# Tuning a minibinder against a Rieske domain

The target is a Rieske domain-containing protein from an unclassified Acidobacteriota bacterium. The site consists mostly of loops, which present aromatic and aliphatic side chains and exposed backbone, with several acidic residues nearby.

Target sequence: MTSKYNIGPYLRMPGGRVTDKWVRVASLSELPSEGIGHAVKAEGLDIALFRWNDRVYAIEDLCPHLGFPLSEGVMQMGEVICSWHGWHVRLEDGTCRRERERAKVWECEVREGDVFVRI

Starting binder, 69 residues: LLPYQRYFLRASPAEKEHLAERMRIYVRKKGWELTPEFEEALRVLLRIETVEDVEEFRRMYDEWYRRQQ

Modelled complex:
Amino acid sequence: MTSKYNIGPYLRMPGGRVTDKWVRVASLSELPSEGIGHAVKAEGLDIALFRWNDRVYAIEDLCPHLGFPLSEGVMQMGEVICSWHGWHVRLEDGTCRRERERAKVWECEVREGDVFVRI
Amino acid sequence: LLPYQRYFLRASPAEKEHLAERMRIYVRKKGWELTPEFEEALRVLLRIETVEDVEEFRRMYDEWYRRQQ
């Protein structure tokens, strides 16, 4: 049960993979404009994708505060601002300003026009 | 409309059911109890049709959250 991305409890659906593998989650062309979240489901996980500075970020689509979907938040300067109570969640590592909670983040790559997430 | 209001007004019944399930799982992982007050808030979520319903859900959920501290 060792993972370098184990950063606390997360929501996992039964039947999710236990192996650390790259999974195609979306076509890059279906992602909205930079800074606008796109919700996908992969391996029983709810994932929010964001485009920012020529990268795609993958973060748990659940605000660590009260569970509002982060894909519905407003992005500024590498953080998504949860629309419910305004928590700022960093896309790079899932940390929240002035809070101990953290959202799960995954490694994310674009390969030949497709978005891959290391789950 | 505020972004969260738009979300809840546009969400399909299936999406609201999915969100409710995610919230239950999240609450249990935090070590909090699925109290009757929490479940009542989720019932309001599932019946949202107007902005007033969204604000009622938010009020109920926020009040429950404060008691979890």
């Amino acid at each position: 049960m060792t993972s370098k991305y184990n950063i606390g409890p997360y929501l996992r659906m039964p039947g999710g993979r236990v192996t650390d593998k790259w999974v195609r989650v979306a076509s890059l062309s279906e992602l909205p404009s930079e800074g606008i979240g796109h919700a996908v489901k992969a391996e029983g996980l709810d994932i929010a994708l964001f485009r920012w500075n020529d990268r795609v970020y993958a973060i748990e689509d659940l605000c660590p505060h009260l569970g509002f979907p982060l894909s519905e938040g407003v992005m500024q300067m590498g953080e998504v601002i949860c629309s419910w109570h305004g928590w700022h969640v960093r896309l790079e590592d899932g940390t929240c300003r002035r809070e101990r909670e953290r959202a799960k983040v995954w490694e994310c790559e674009v390969r030949e026009g497709d978005v891959f997430v290391r789950i | 409309l505020l972004p969260y209001q738009r979300y809840f007004l546009r969400a399909s019944p299936a999406e609201k059911e999915h969100l409710a399930e995610r919230m239950r799982i999240y609450v249990r992982k935090k070590g909090w109890e699925l109290t009757p007050e929490f479940e009542e808030a989720l019932r309001v979520l599932l019946r949202i049709e107007t902005v007033e319903d969204v604000e009622e859900f938010r009020r109920m959920y926020d009040e429950w959250y404060r008691r979890q501290q």

All structures and binding effects here are computed, and none has been tested experimentally. Each trial makes one change to the current lead, which is the starting binder until a variant outranks it.

## Around target Trp84 and Phe68

Trial 1 evaluates leucine in place of Arg58, in binder helix 4, and this binder is predicted to bind more weakly than the current lead. The arginine lies against target Trp84 and hydrogen bonds to its backbone. The variant cannot be placed reliably, but a leucine side chain cannot make that bond, which may explain the loss.

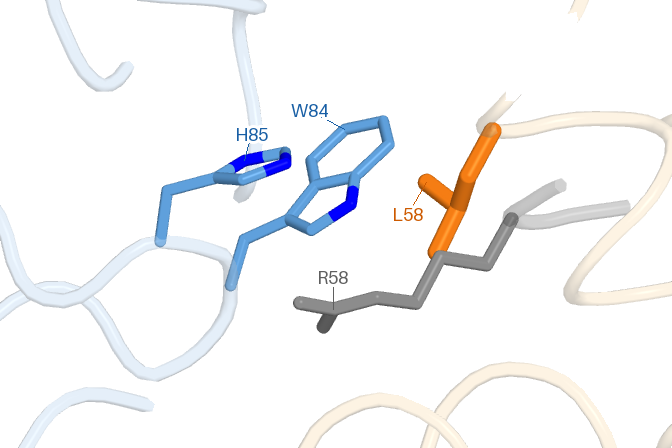
Leucine in place of binder Arg58 near target Trp84 and His85, with the old side chain gray, the new one orange and target residues blue. Throughout, dashed lines are the polar contacts of just the one model drawn; the description keeps to bonds found in a majority of the models.

With valine in place of Tyr4, in binder helix 1, the complex is predicted to be about as tight as before. Tyrosine touches target Phe68 and Ser83, while valine touches Phe68 and Trp84. A smaller hydrophobic group seems sufficient, but it brings no gain, so Tyr4 stays.

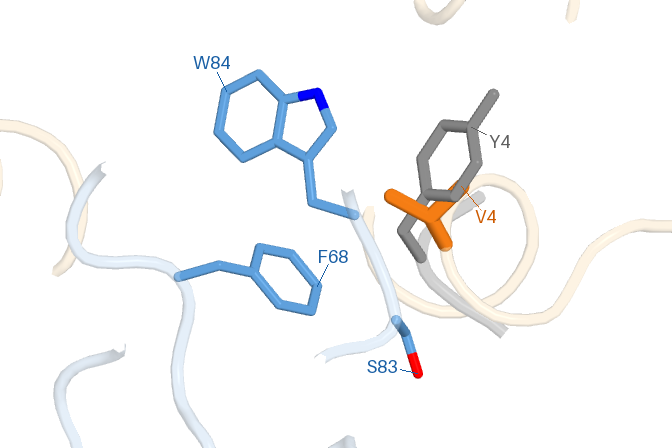
Valine in place of binder Tyr4, with target Phe68, Ser83 and Trp84.

## Helix 2 at target Asp46 and Asp61

For lysine in place of binder Arg22, the affinity prediction is an improvement. Both side chains rest against target Asp46 and hydrogen bond to the backbone of target Asp61. In this model lysine gives up the salt bridge to Asp46 but adds contact with target Leu62, so the slimmer cation may simply fit better. Lys22 is carried forward.

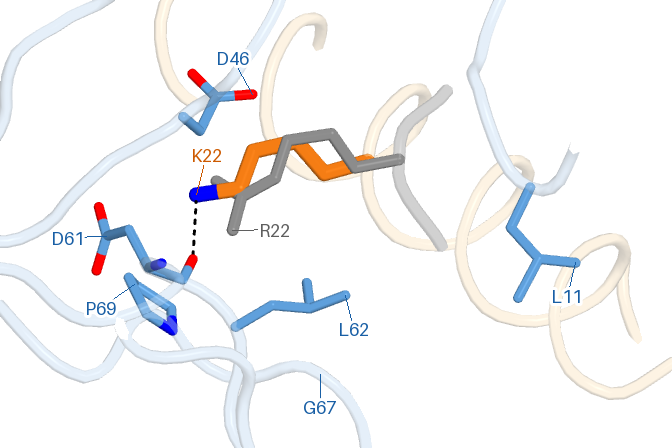
Lysine in place of binder Arg22, with target Asp46, Asp61 and Leu62.

## The aromatic face of helix 1

Isoleucine in place of binder Phe8 is expected to disfavor complex formation. The phenylalanine sits against target Phe68 and Trp84, forming an aromatic cluster. No dependable arrangement emerges for the variant, though a branched aliphatic group could well match those rings less closely.

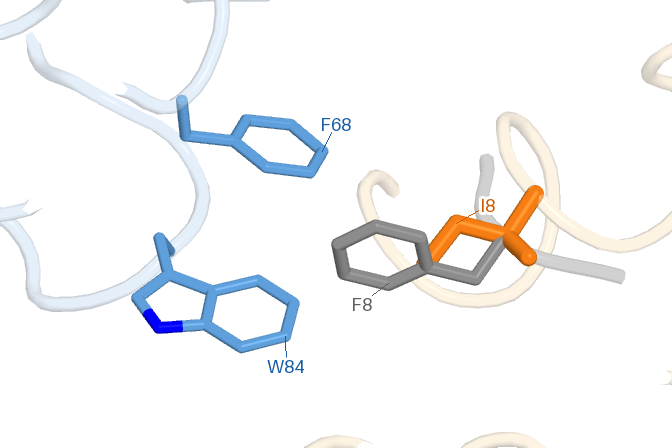
Isoleucine in place of binder Phe8, with target Phe68 and Trp84.

Here's what isoleucine in place of binder Tyr7 does: it sharply lowers predicted affinity. Tyrosine spans target Phe68, Pro69 and Glu72, a mixed surface that suits a broad ring with a polar tip. Isoleucine probably lacks the reach, although its placement is too uncertain to confirm that. Neither helix 1 change is kept.

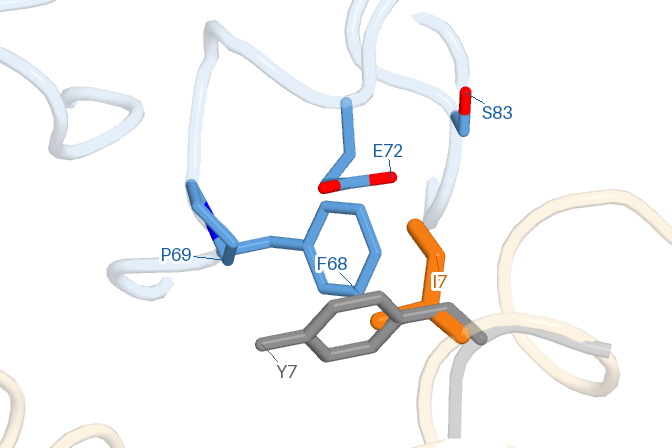
Isoleucine in place of binder Tyr7, overlaid on the earlier pose beside target Phe68, Pro69 and Glu72.

## The rim at target Tyr10 and Leu11

Engineered into helix 2 of the current lead, arginine in place of Lys29 tightens modeled binding. Lysine only grazes target Leu11, and arginine only grazes Tyr10 and Leu11, while binder Tyr26 loses its contact with target Leu66. These contacts do not account for the gain. Arg29 joins Lys22 in the current lead.

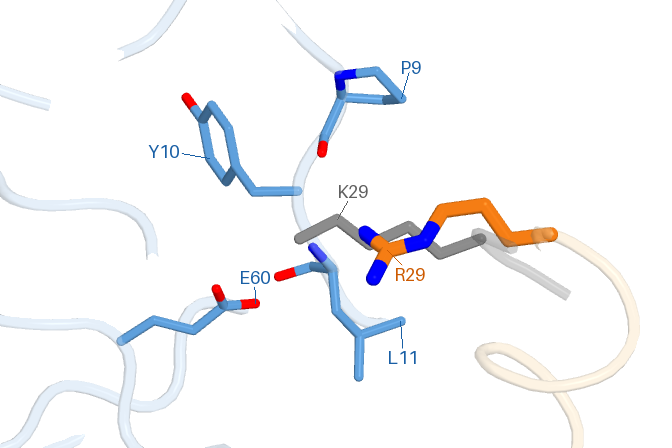
Arginine in place of binder Lys29, with target Tyr10, Leu11 and Glu60.

## The aromatic cluster and the flank of helix 2

Trial 7 evaluates tyrosine in place of binder Phe8, and the predicted binding is far weaker. In the current lead phenylalanine touches only target Phe68, whereas tyrosine also reaches Trp84. Binder Met23 loses contact with that tryptophan, binder Asp62 gains a hydrogen bond to it, and binder Pro3 meets target Ser83. The contacts alone don't explain so large a drop, but burying a hydroxyl among nonpolar groups may be costly.

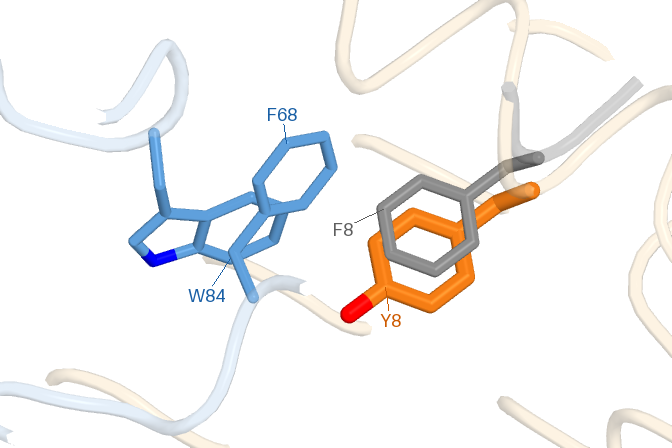
Tyrosine in place of binder Phe8, with target Phe68 and Trp84.

With glutamate in place of Ile25, in binder helix 2, the complex is expected to be much looser. Isoleucine covers a hydrophobic patch made of target Leu11, Met13 and Pro14. The variant has no trustworthy bound model, but a carboxylate there would presumably shed water without finding a polar partner.

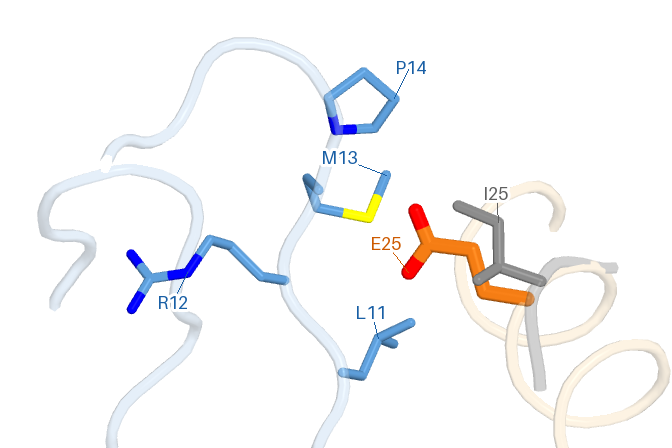
Glutamate in place of binder Ile25, overlaid on the earlier pose beside target Leu11, Met13 and Pro14.

For phenylalanine in place of binder His18, on the same helix, the affinity prediction is a steep decline. Histidine contacts target Met13, Lys41 and Asp46, and hydrogen bonds to the aspartate. Phenylalanine keeps a ring but has no nitrogen to make that bond. This is a plausible cause, though the variant's position is unresolved.

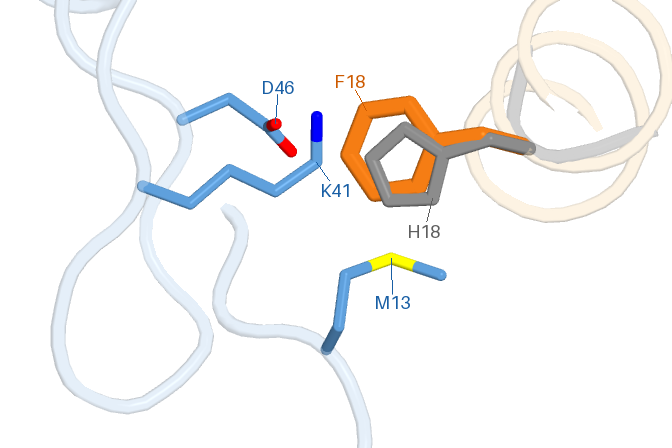
Phenylalanine in place of binder His18, overlaid on the earlier pose beside target Met13, Lys41 and Asp46.

Isoleucine in place of binder Phe8, now alongside Lys22 and Arg29, is again predicted to disfavor complex formation. It reaches target Trp84 as well as Phe68. Binder Tyr4 and Leu19 pick up target Ser83 and Phe68 respectively, and binder Lys22 forms a salt bridge with target Asp61. However, binder His18 and Glu21 both leave target Met13, and His18 stops packing against target Asp46. Those losses along helix 2 may outweigh the gains, and Phe8 stays.

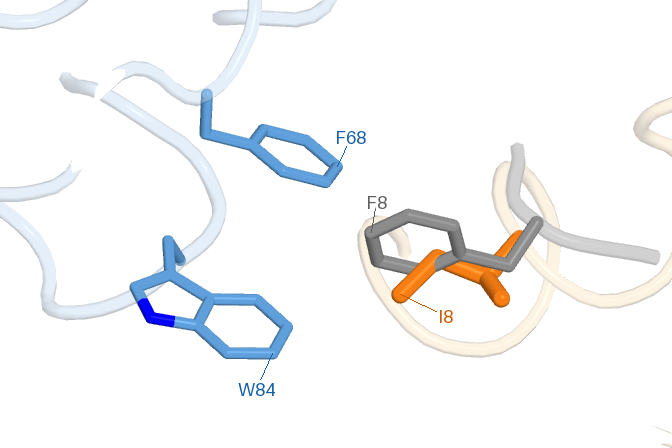
Isoleucine in place of binder Phe8, shown against target Phe68 and Trp84.

## Side chains that reach the target backbone

Putting valine in place of binder Arg58 lowers predicted affinity. Valine still touches target Trp84, but the backbone hydrogen bond is gone, and binder Ile25 loses target Met13. Nonpolar contact alone seems a poor substitute for the bond.

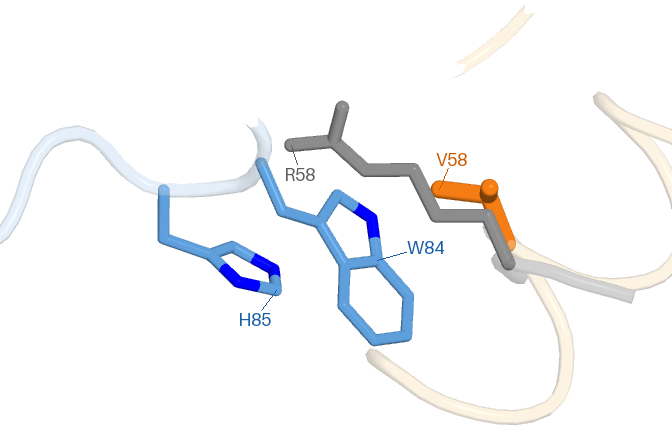
Valine in place of binder Arg58, with target Trp84 and His85.

Built into the current lead, glutamate in place of Lys22 greatly loosens modeled binding. In this lead the lysine touches target Leu11 and Met13, forms a salt bridge with target Asp46 and bonds to the backbone of target Asp61. The variant yields no reliable structure, but repulsion from those aspartates is a reasonable explanation.

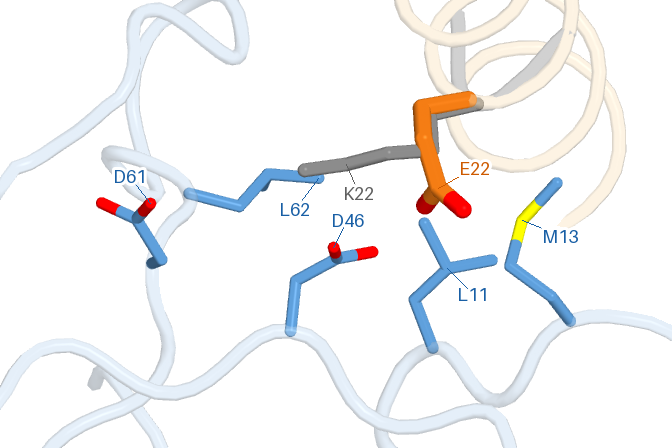
Glutamate in place of binder Lys22, overlaid on the earlier pose beside target Asp46, Asp61 and Leu62.

Trial 13 evaluates methionine in place of binder Arg58, and this binder is computed to bind more weakly. Methionine keeps contact with target Trp84, and binder Tyr26 gains packing against target Pro64, His65 and Leu66. Even so, a long, flexible side chain apparently cannot make up for the missing hydrogen bond. The current lead is unchanged.

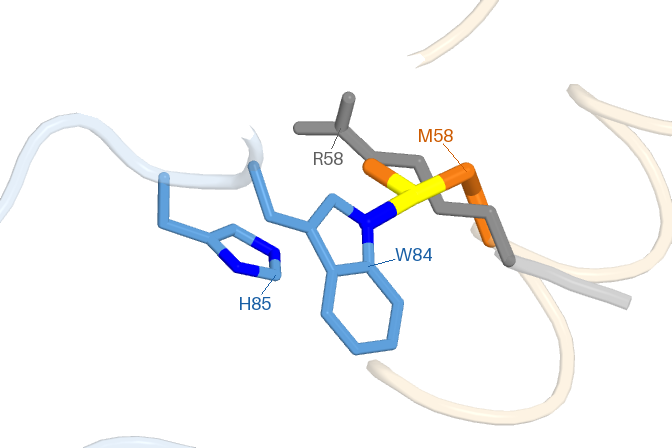
Methionine in place of binder Arg58, with target Trp84 and His85.

With methionine in place of Tyr26, in binder helix 2, the complex is predicted to be far tighter. Tyrosine touches target Leu62 and hydrogen bonds to the backbone of target Pro64 and His65. Methionine gives up those bonds and nestles against target Leu62, Pro64 and Leu66.

Other contacts shift too. Binder Lys30 now bonds to the backbone of target Pro64, binder Arg29 forms a salt bridge with target Glu60, and binder Phe8 regains target Trp84. Binder His18 and Glu21 release target Met13, and binder Lys22 releases target Leu11. The flexible methionine may fit the hydrophobic loop better while its neighbors supply the polar contacts. Met26 is carried forward.

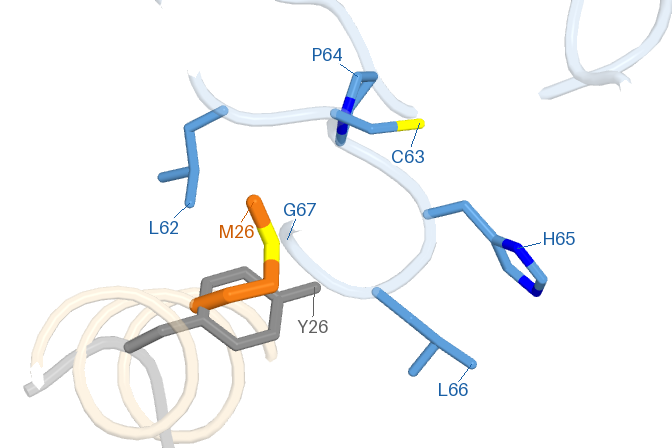
Methionine in place of binder Tyr26, with target Leu62, Pro64, His65 and Leu66.

## Polar positions around the site

For lysine in place of Arg10, in binder helix 1, predicted affinity shows no real departure from the current lead. Arginine only brushes target Glu72, and lysine makes no consistent contact, so this position probably contributes little. Arg10 stays.

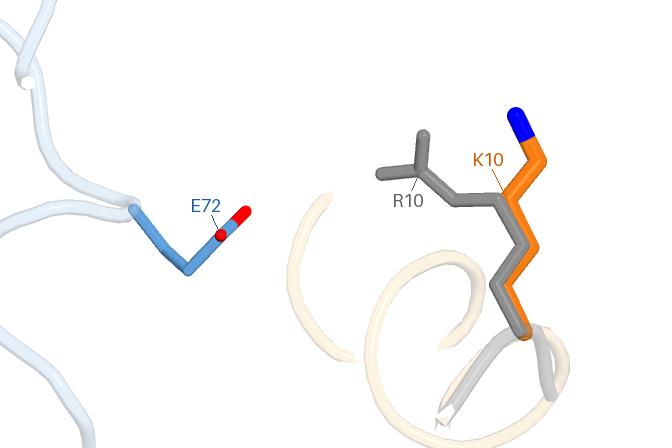
Lysine in place of binder Arg10, with target Glu72.

Asparagine in place of binder Arg58 is expected to leave complex formation essentially unaffected. It lacks arginine's packing against target Trp84 but still hydrogen bonds to that residue. Meanwhile binder Lys22 gains a salt bridge with target Asp61, and binder Asp62 loses packing against target His85. Set beside leucine, valine and methionine, which were tried on earlier leads, this suggests that hydrogen bonding matters more here than charge or length. Arg58 is retained.

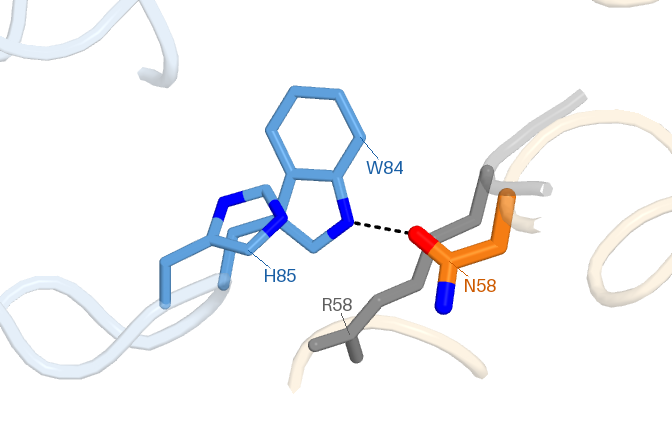
Asparagine in place of binder Arg58, with target Trp84 and His85.

Here's what histidine in place of binder Lys22 does: it cuts predicted affinity severely. Histidine still touches target Asp46 and Leu62 and hydrogen bonds to Asp46. But the bond to the backbone of target Asp61 disappears, as does the packing of binder His18 against Asp46. A shorter, mostly neutral ring seems unable to stand in for a long cation.

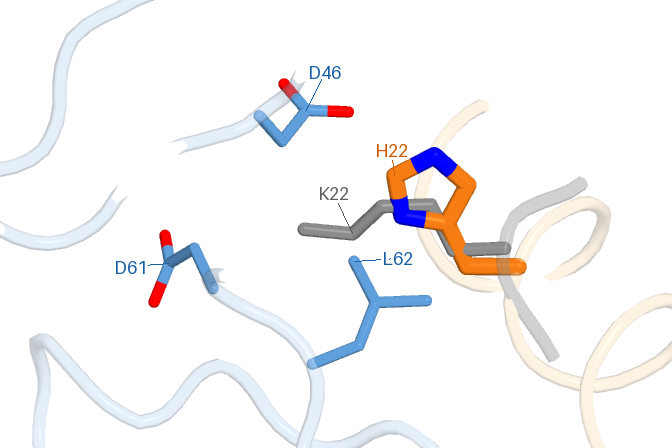
Histidine in place of binder Lys22, with target Asp46, Asp61 and Leu62.

## Along target Leu66 to Glu72

Introduced into the current lead, aspartate in place of Tyr7 loosens modeled binding by a wide margin. The ring's contacts with target Phe68 and Pro69 vanish, leaving a negative charge beside target Glu72. Binder Tyr4 and His18 lose packing against target Phe68 and Asp46 respectively, and binder Tyr61 loses its bond to the backbone of target Leu66. New contacts from binder Leu19 and Lys22 evidently don't compensate. Since isoleucine also fares badly, losing the ring is probably the shared problem, with repulsion adding to it here.

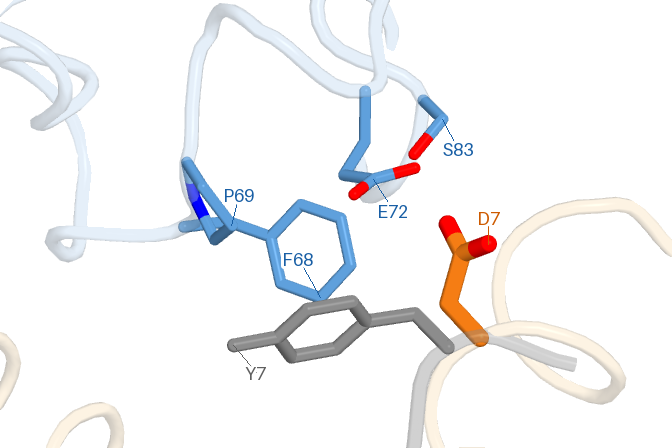
Aspartate in place of binder Tyr7, with target Phe68, Pro69 and Glu72.

Trial 19 evaluates threonine in place of Tyr61, in binder helix 4, and this binder is predicted to bind more strongly. Tyrosine lies against target Leu66 and Trp84 and bonds to the Leu66 backbone, whereas threonine only skims both residues. Binder Met23 now reaches Leu66, and binder Lys22 forms a salt bridge with target Asp61. Binder Arg58 and Asp62 lose packing against target Trp84 and His85 respectively. Threonine's own contacts don't explain the gain, but removing bulk may let the surrounding side chains settle better. Thr61 is kept.

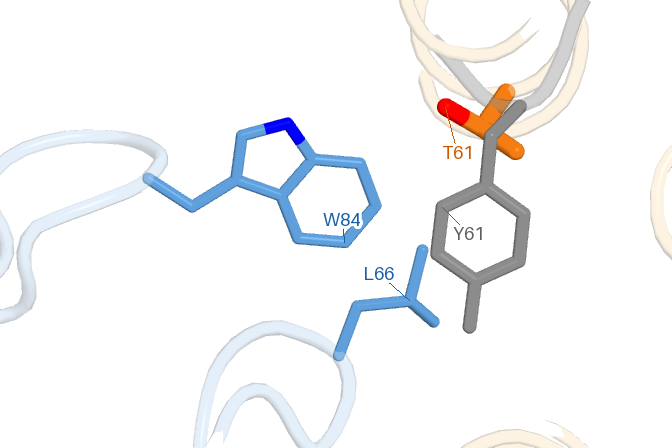
Threonine in place of binder Tyr61, with target Leu66 and Trp84.

## The whole interface

The best design of the series carries Lys22, Met26, Arg29 and Thr61. It ranks far above the start in predicted binding, and its interface is modeled with confidence.

Final sequence: LLPYQRYFLRASPAEKEHLAEKMRIMVRRKGWELTPEFEEALRVLLRIETVEDVEEFRRMTDEWYRRQQ

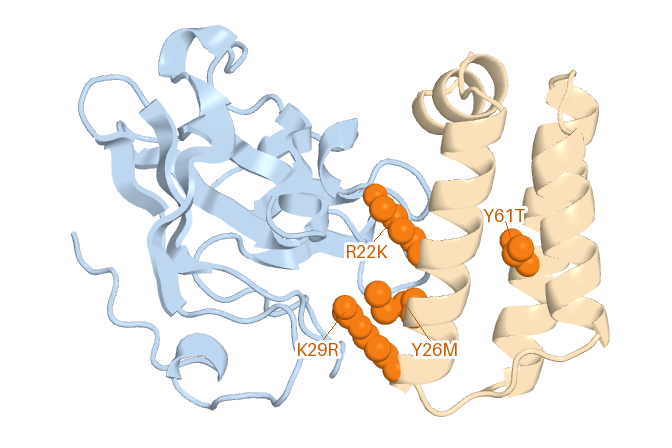
The final complex, with the target pale blue, the binder pale orange and side chains that differ from the start as orange spheres.

On binder helix 1, the predictions favor tyrosine at position 7, across target Phe68, Pro69 and Glu72, and phenylalanine at 8, against target Phe68 and Trp84. Positions 4 and 10 look more forgiving, though each has only one variant to go on.

On helix 2, they favor a hydrogen-bonding histidine at 18 and lysine at 22 near the target's aspartates, hydrophobic isoleucine at 25, and flexible methionine at 26 against target Leu62, Pro64 and Leu66. Binder Arg29 and Lys30 pair with target Glu60 and Glu101 in the final model. On helix 4, the preference is for a side chain at 58 that can hydrogen bond to target Trp84, and for the smaller threonine over tyrosine at 61.

The predictions argue against acidic residues at binder positions 7, 22 and 25, losing the ring at 7 or 8, adding a hydroxyl at 8, histidine at 22, and nonpolar replacements at 18 or 58.